Researcher: The binder covers a mostly helical patch of a GIY-YIG domain-containing protein, with some strand and loop alongside. It is an antibody Fv, numbered sequentially along each chain.

Target: MPARPTVYIMTNRPRGTLYVGVTGNLVRRVWEHRSHAMPGFTDRYNLEHLVWFEAHDRPGTAIQREKSLKRWRRQWKIELVEAHNPAWRDLWAQIAGP

Starting design: VH: QVQLQESGPGLVKPSETLSLTCTVSGFSIKFAQWHWVRQAPGKGLEWLGVIEDDGSADYNTPFTSRLTISVDTSKNQFSLKLSSVTAADTAVYYCARAYGPYLDHWGQGTLVTVSS VL: EIVLTQSPDFQSVTPKEKVTITCRASQSAGNLLHWYQQKPDQSPKLLIKHATTLESGIPSRFSGSGSGTDFTLTINSLEAEDAATYYCQQTYGFPETFGQGTKLEIK

How do the two meet?

Modeller: The structures here are computed, and every effect on binding is predicted from those modelled interfaces rather than measured. The heavy-chain loops gather around target K67, R71, W72, R73 and W76. The light-chain loops, chiefly CDR-L3, cover the target helix around Q64 to S68 and reach E54 and H56.

Researcher: Would light-chain G93D outcompete the starting design, our first working design?

Modeller: No, it is predicted to lose by a wide margin. This CDR-L3 glycine only grazes target Q64, R65 and S68, and the mutant has no reliable bound pose. There may be little room for a side chain so near the helix.

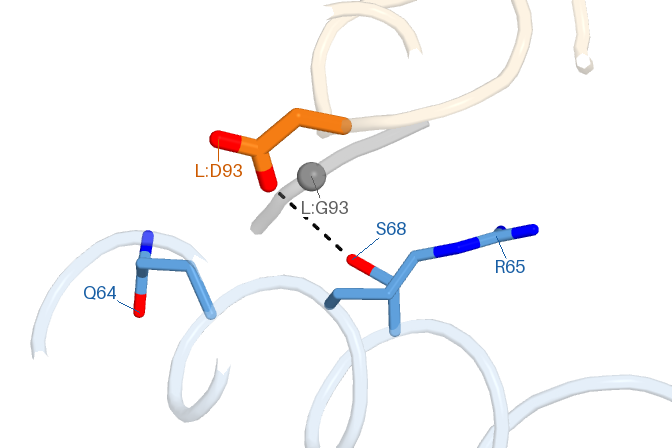
Light-chain G93D beside target Q64, R65 and S68, with the old residue gray, the new side chain orange and target residues blue. Here and below, any dashes link polar atoms that lie close in one sampled model; a bond that most other predictions lack is treated as absent in the text.

Researcher: Are heavy-chain A32D and D58W together expected to increase affinity?

Modeller: No; a large decrease is expected. A32 in CDR-H1 just brushes target R73, while D58 in CDR-H2 forms salt bridges with target K67 and R71. The mutant cannot be placed with confidence. Tryptophan cannot supply those bridges, but either mutation could be responsible.

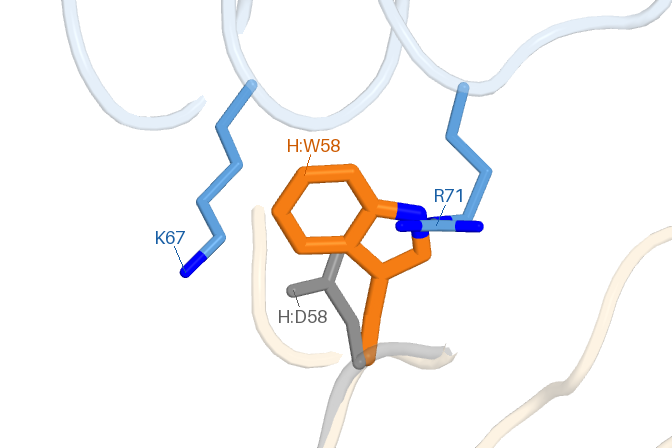
Heavy-chain D58W, laid onto the earlier pose, with target K67 and R71.

Researcher: Does light-chain F94E weaken or strengthen the association?

Modeller: It weakens it greatly, in the prediction. F94 in CDR-L3 rests against target K67 and makes a backbone-to-backbone hydrogen bond with target Q64. Glutamate might seem a natural partner for lysine, yet no dependable pose emerges. The position probably needs a broad surface against the lysine's hydrocarbon stem.

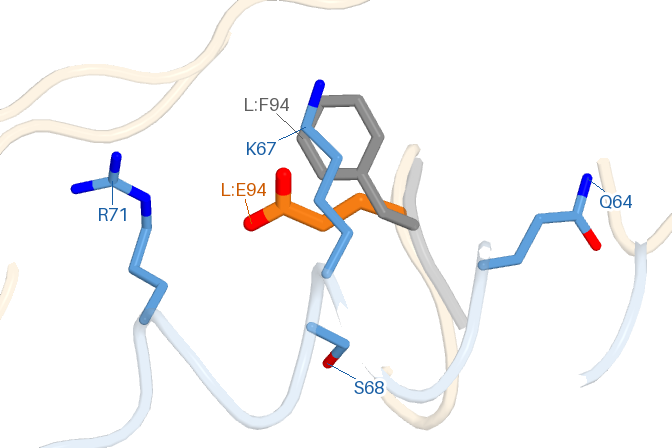
Light-chain F94E, overlaid on the earlier pose, with target Q64, K67, S68 and R71.

Researcher: True or false: the mutant with light-chain Y92L and G93Y binds about as well as the working design?

Modeller: False; it is predicted to bind far worse. Y92 in CDR-L3 hydrogen-bonds to target E54 and lies against E54, H56 and R65. Leucine lacks its ring and hydroxyl, and tyrosine at 93 may crowd the helix. The mutant's placement is uncertain, and the two effects cannot be separated.

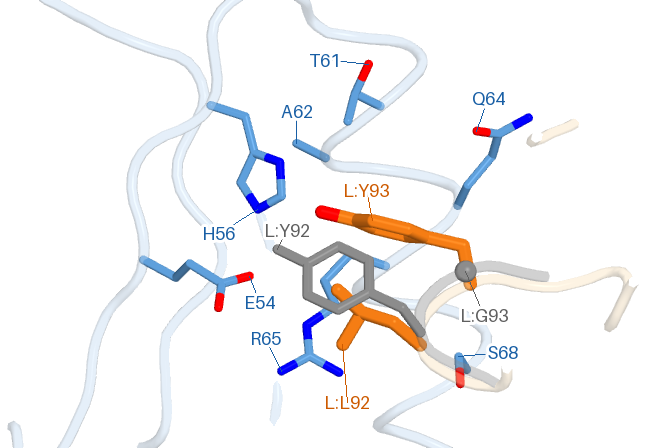
Light-chain Y92L and G93Y, laid onto the earlier pose, with target E54, H56, T61, A62, Q64, R65 and S68.

Researcher: What is the expected outcome of light-chain Y92P?

Modeller: Sharply diminished binding is expected, with no trustworthy pose. Proline cannot reproduce tyrosine's reach toward target E54 and H56, and its constrained backbone may also distort the loop.

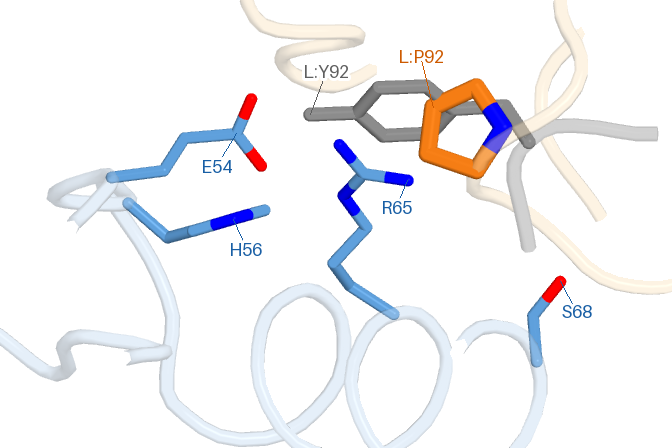
Light-chain Y92P with target E54, H56, R65 and S68.

Researcher: Could heavy-chain S56D with light-chain Y92W cost the binder some grip?

Modeller: Yes, the modelled grip loosens greatly. S56 in CDR-H2 hydrogen-bonds to target R71 through both backbone and side chain, an arrangement aspartate might upset. Tryptophan keeps light-chain 92 aromatic but is bulkier and lacks the hydroxyl. With no settled pose, neither mutation can be singled out.

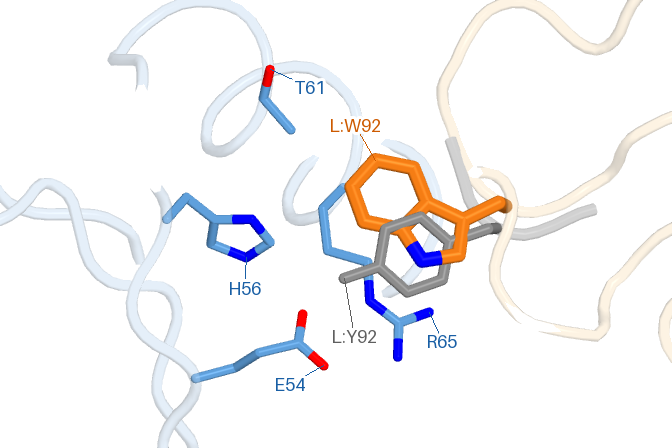
Light-chain Y92W with target E54, H56, T61 and R65.

Researcher: Would heavy-chain S56A with light-chain Y92E outcompete the working design?

Modeller: No, it is predicted to lose badly. Alanine removes the hydroxyl that bonds to target R71, and glutamate brings negative charge toward target E54. Either could hurt, though the mutant's contacts are too uncertain to say.

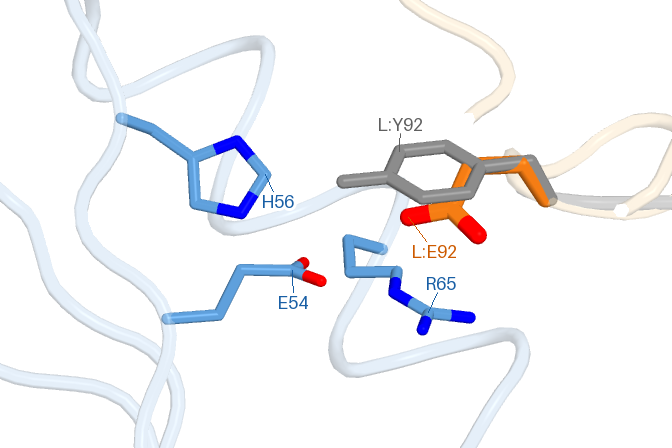
Light-chain Y92E, superimposed on the earlier pose, with target E54, H56 and R65.

Researcher: Is heavy-chain E52R expected to increase affinity?

Modeller: No; a steep decrease is expected. E52 in CDR-H2 forms a salt bridge with target R71, and the mutant finds no convincing pose. Reversing the charge probably turns attraction into repulsion.

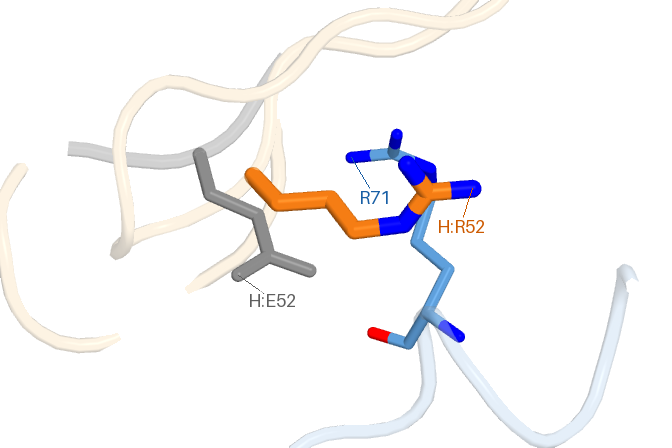
Heavy-chain E52R, laid onto the earlier pose, with target R71.

Researcher: Does light-chain F94W weaken or strengthen the association?

Modeller: It strengthens the predicted association, and this mutant becomes the working design. Tryptophan keeps the backbone bond to target Q64 and the contact with K67, and extends onto S68. Backbone hydrogen bonds also appear from heavy-chain A32 to target R73 and from light-chain Y92 to target S68. The larger ring may seat the loops more snugly.

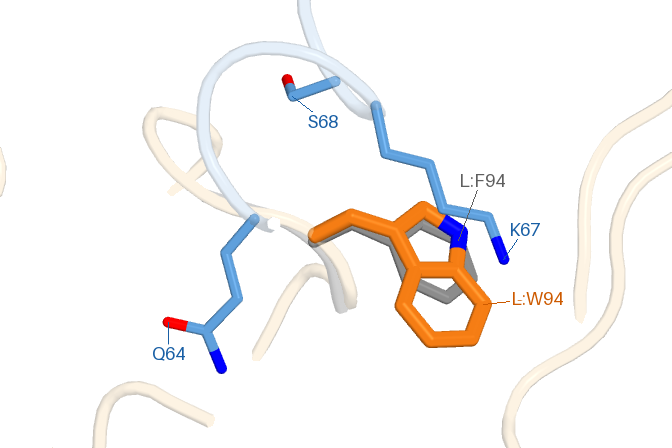
Light-chain F94W with target Q64, K67 and S68.

Researcher: Suppose I claim that heavy-chain D58R and the working design bind about equally. True or false?

Modeller: False; the mutant's computed binding is far worse. The aspartate pairs with target K67 and R71, whereas arginine yields no reliable arrangement. As at heavy-chain 52, a positive side chain probably repels this basic patch.

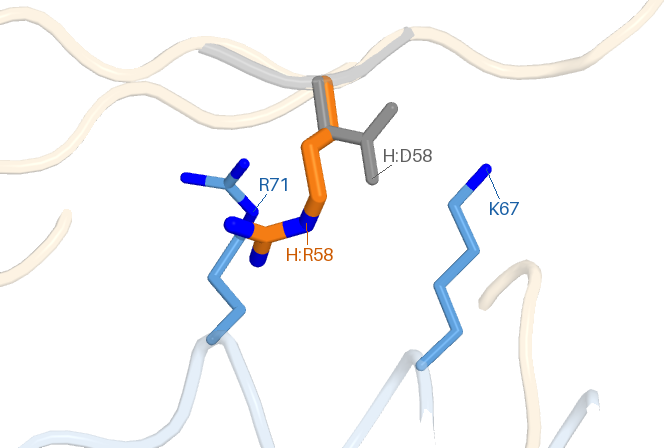
Heavy-chain D58R, overlaid on the earlier pose, with target K67 and R71.

Researcher: What should we expect from heavy-chain Y99T?

Modeller: Improved binding is predicted, so it joins light-chain F94W in the working design. This CDR-H3 residue hydrogen-bonds to target W76 through its backbone both before and after, while light-chain W94 loses its contact with target S68. The contacts do not explain the gain.

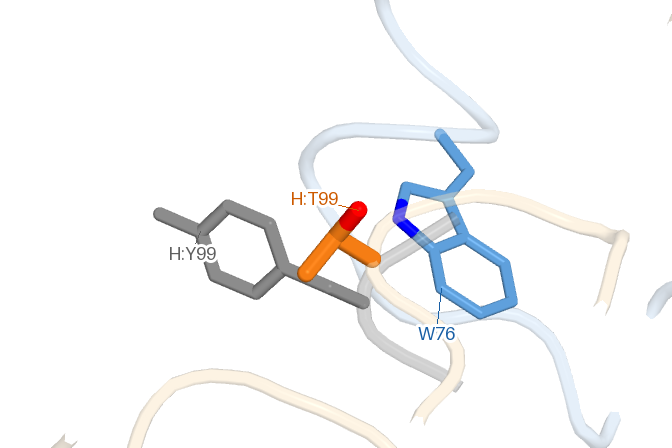
Heavy-chain Y99T with target W76.

Researcher: Could light-chain G30S cost the binder some grip?

Modeller: No, the predicted grip stays about as before. Neither glycine nor serine at this CDR-L1 position keeps a consistent contact with the target. Light-chain W94 regains its contact with target S68 without evident benefit, and the mutation is not carried forward.

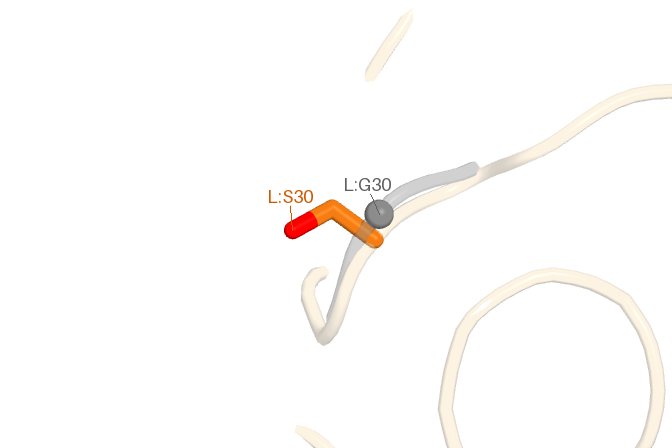
Light-chain G30S, with no target residue near enough to draw.

Researcher: Would light-chain Y92V outcompete the working design?

Modeller: No, it is predicted to lose heavily. Valine still touches target R65, but gives up the hydrogen bond to E54 and the packing against E54 and H56. A short hydrophobic side chain apparently cannot span from the target's helix to its strand.

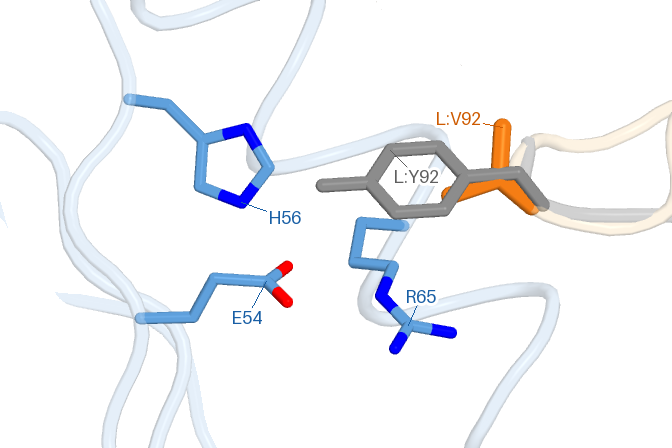
Light-chain Y92V with target E54, H56 and R65.

Researcher: Are heavy-chain T99D and light-chain Y92D expected to increase affinity?

Modeller: No; a large decrease is expected, and the bound pose is unresolved. Aspartate at light-chain 92 removes the ring and may repel target E54. Heavy-chain 99 bonds to target W76 through its backbone, which aspartate could in principle preserve, but its share in the loss is unknown.

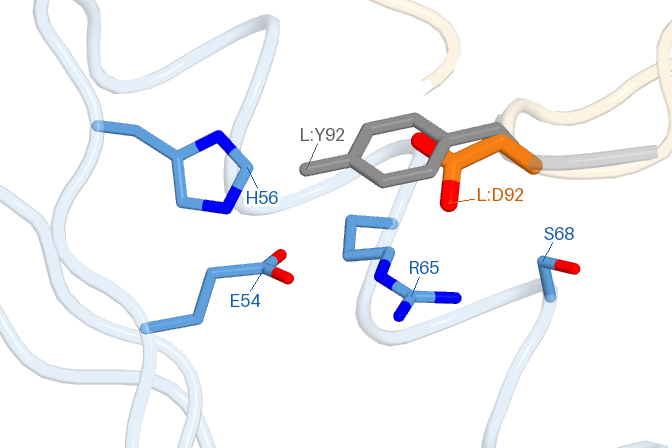
Light-chain Y92D, laid onto the earlier pose, with target E54, H56, R65 and S68.

Researcher: Does heavy-chain E52D with light-chain L32V weaken or strengthen the association?

Modeller: It strengthens the modelled association, and both mutations enter the working design. Just before this change, E52 pairs with target R73 rather than R71; the shorter aspartate forms salt bridges with both. In CDR-L1, valine rests on target W72 as leucine does. Better charge pairing is a plausible cause, but neither mutation appears alone.

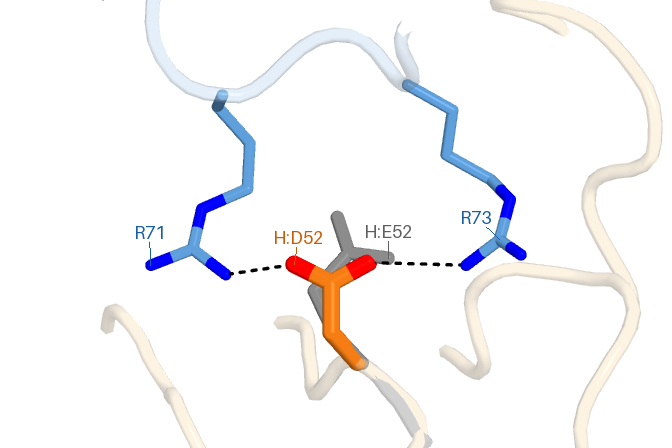
Heavy-chain E52D with target R71 and R73.

Researcher: True or false: light-chain Y92Q binds about as well as the working design?

Modeller: False; it is predicted to bind worse. Glutamine retains hydrogen bonds to target E54 and S68, still touches R65 and adds hydrogen bonding to it. However, packing against target E54 and H56 disappears, as does the bond from heavy-chain A32 to target R73. Polar contacts seem to replace only part of what the ring provides.

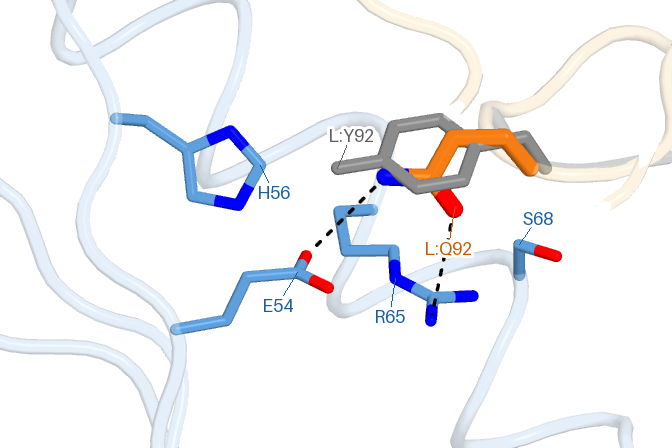
Light-chain Y92Q with target E54, H56, R65 and S68.

Researcher: What is the expected outcome of heavy-chain A57G?

Modeller: Essentially unchanged binding is expected, so alanine stays. This CDR-H2 residue goes from skimming target R71 to bonding with it through the backbone. Meanwhile, heavy-chain D52 loses its salt bridge to that arginine and heavy-chain D58 its packing against it, so the changes may cancel.

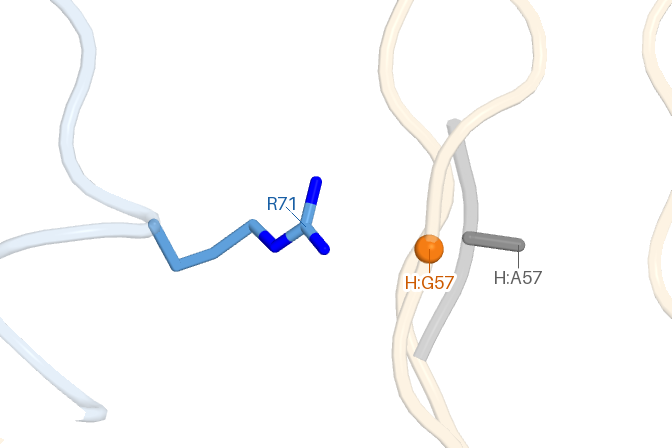
Heavy-chain A57G with target R71.

Researcher: Which design comes out best overall?

Modeller: The one carrying heavy-chain E52D and Y99T with light-chain L32V and F94W. It is predicted to bind far better than the starting design, and its interface is modelled with confidence.

Final design: VH: QVQLQESGPGLVKPSETLSLTCTVSGFSIKFAQWHWVRQAPGKGLEWLGVIDDDGSADYNTPFTSRLTISVDTSKNQFSLKLSSVTAADTAVYYCARATGPYLDHWGQGTLVTVSS VL: EIVLTQSPDFQSVTPKEKVTITCRASQSAGNVLHWYQQKPDQSPKLLIKHATTLESGIPSRFSGSGSGTDFTLTINSLEAEDAATYYCQQTYGWPETFGQGTKLEIK

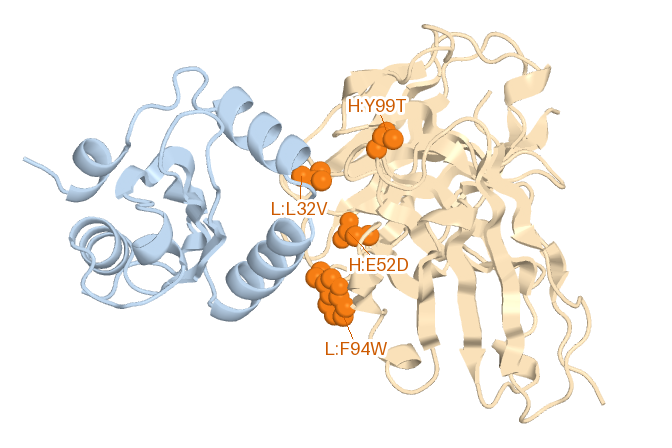
The whole final complex, with the target pale blue, the binder pale orange and side chains that differ from the start as orange spheres.

Researcher: What does this target want from a binder?

Modeller: The predictions favor an acidic CDR-H2 facing the target's arginines. Heavy-chain D52 pairs with target R71 and R73, heavy-chain D53 with R73 and heavy-chain D58 with R71, while heavy-chain S56 adds hydrogen bonds. On CDR-L3, they favor tyrosine at light-chain 92, combining a flat ring with a hydrogen bond to target E54, and a large aromatic at light-chain 94 against target K67, with tryptophan preferred to phenylalanine. Between those rings, glycine appears best left in place.

Target W72 and W76 take nonpolar cover from heavy-chain P101, helped at W72 by light-chain V32. Heavy-chain 99 contributes through its backbone, with threonine favored over tyrosine for reasons that remain unclear.

The predictions argue against arginine at heavy-chain 52 or 58, acids at light-chain 93 or 94, and giving up the tyrosine at light-chain 92. A nearby lysine or arginine on the target does not always call for an acid: along this helix, packing and fit appear to matter more.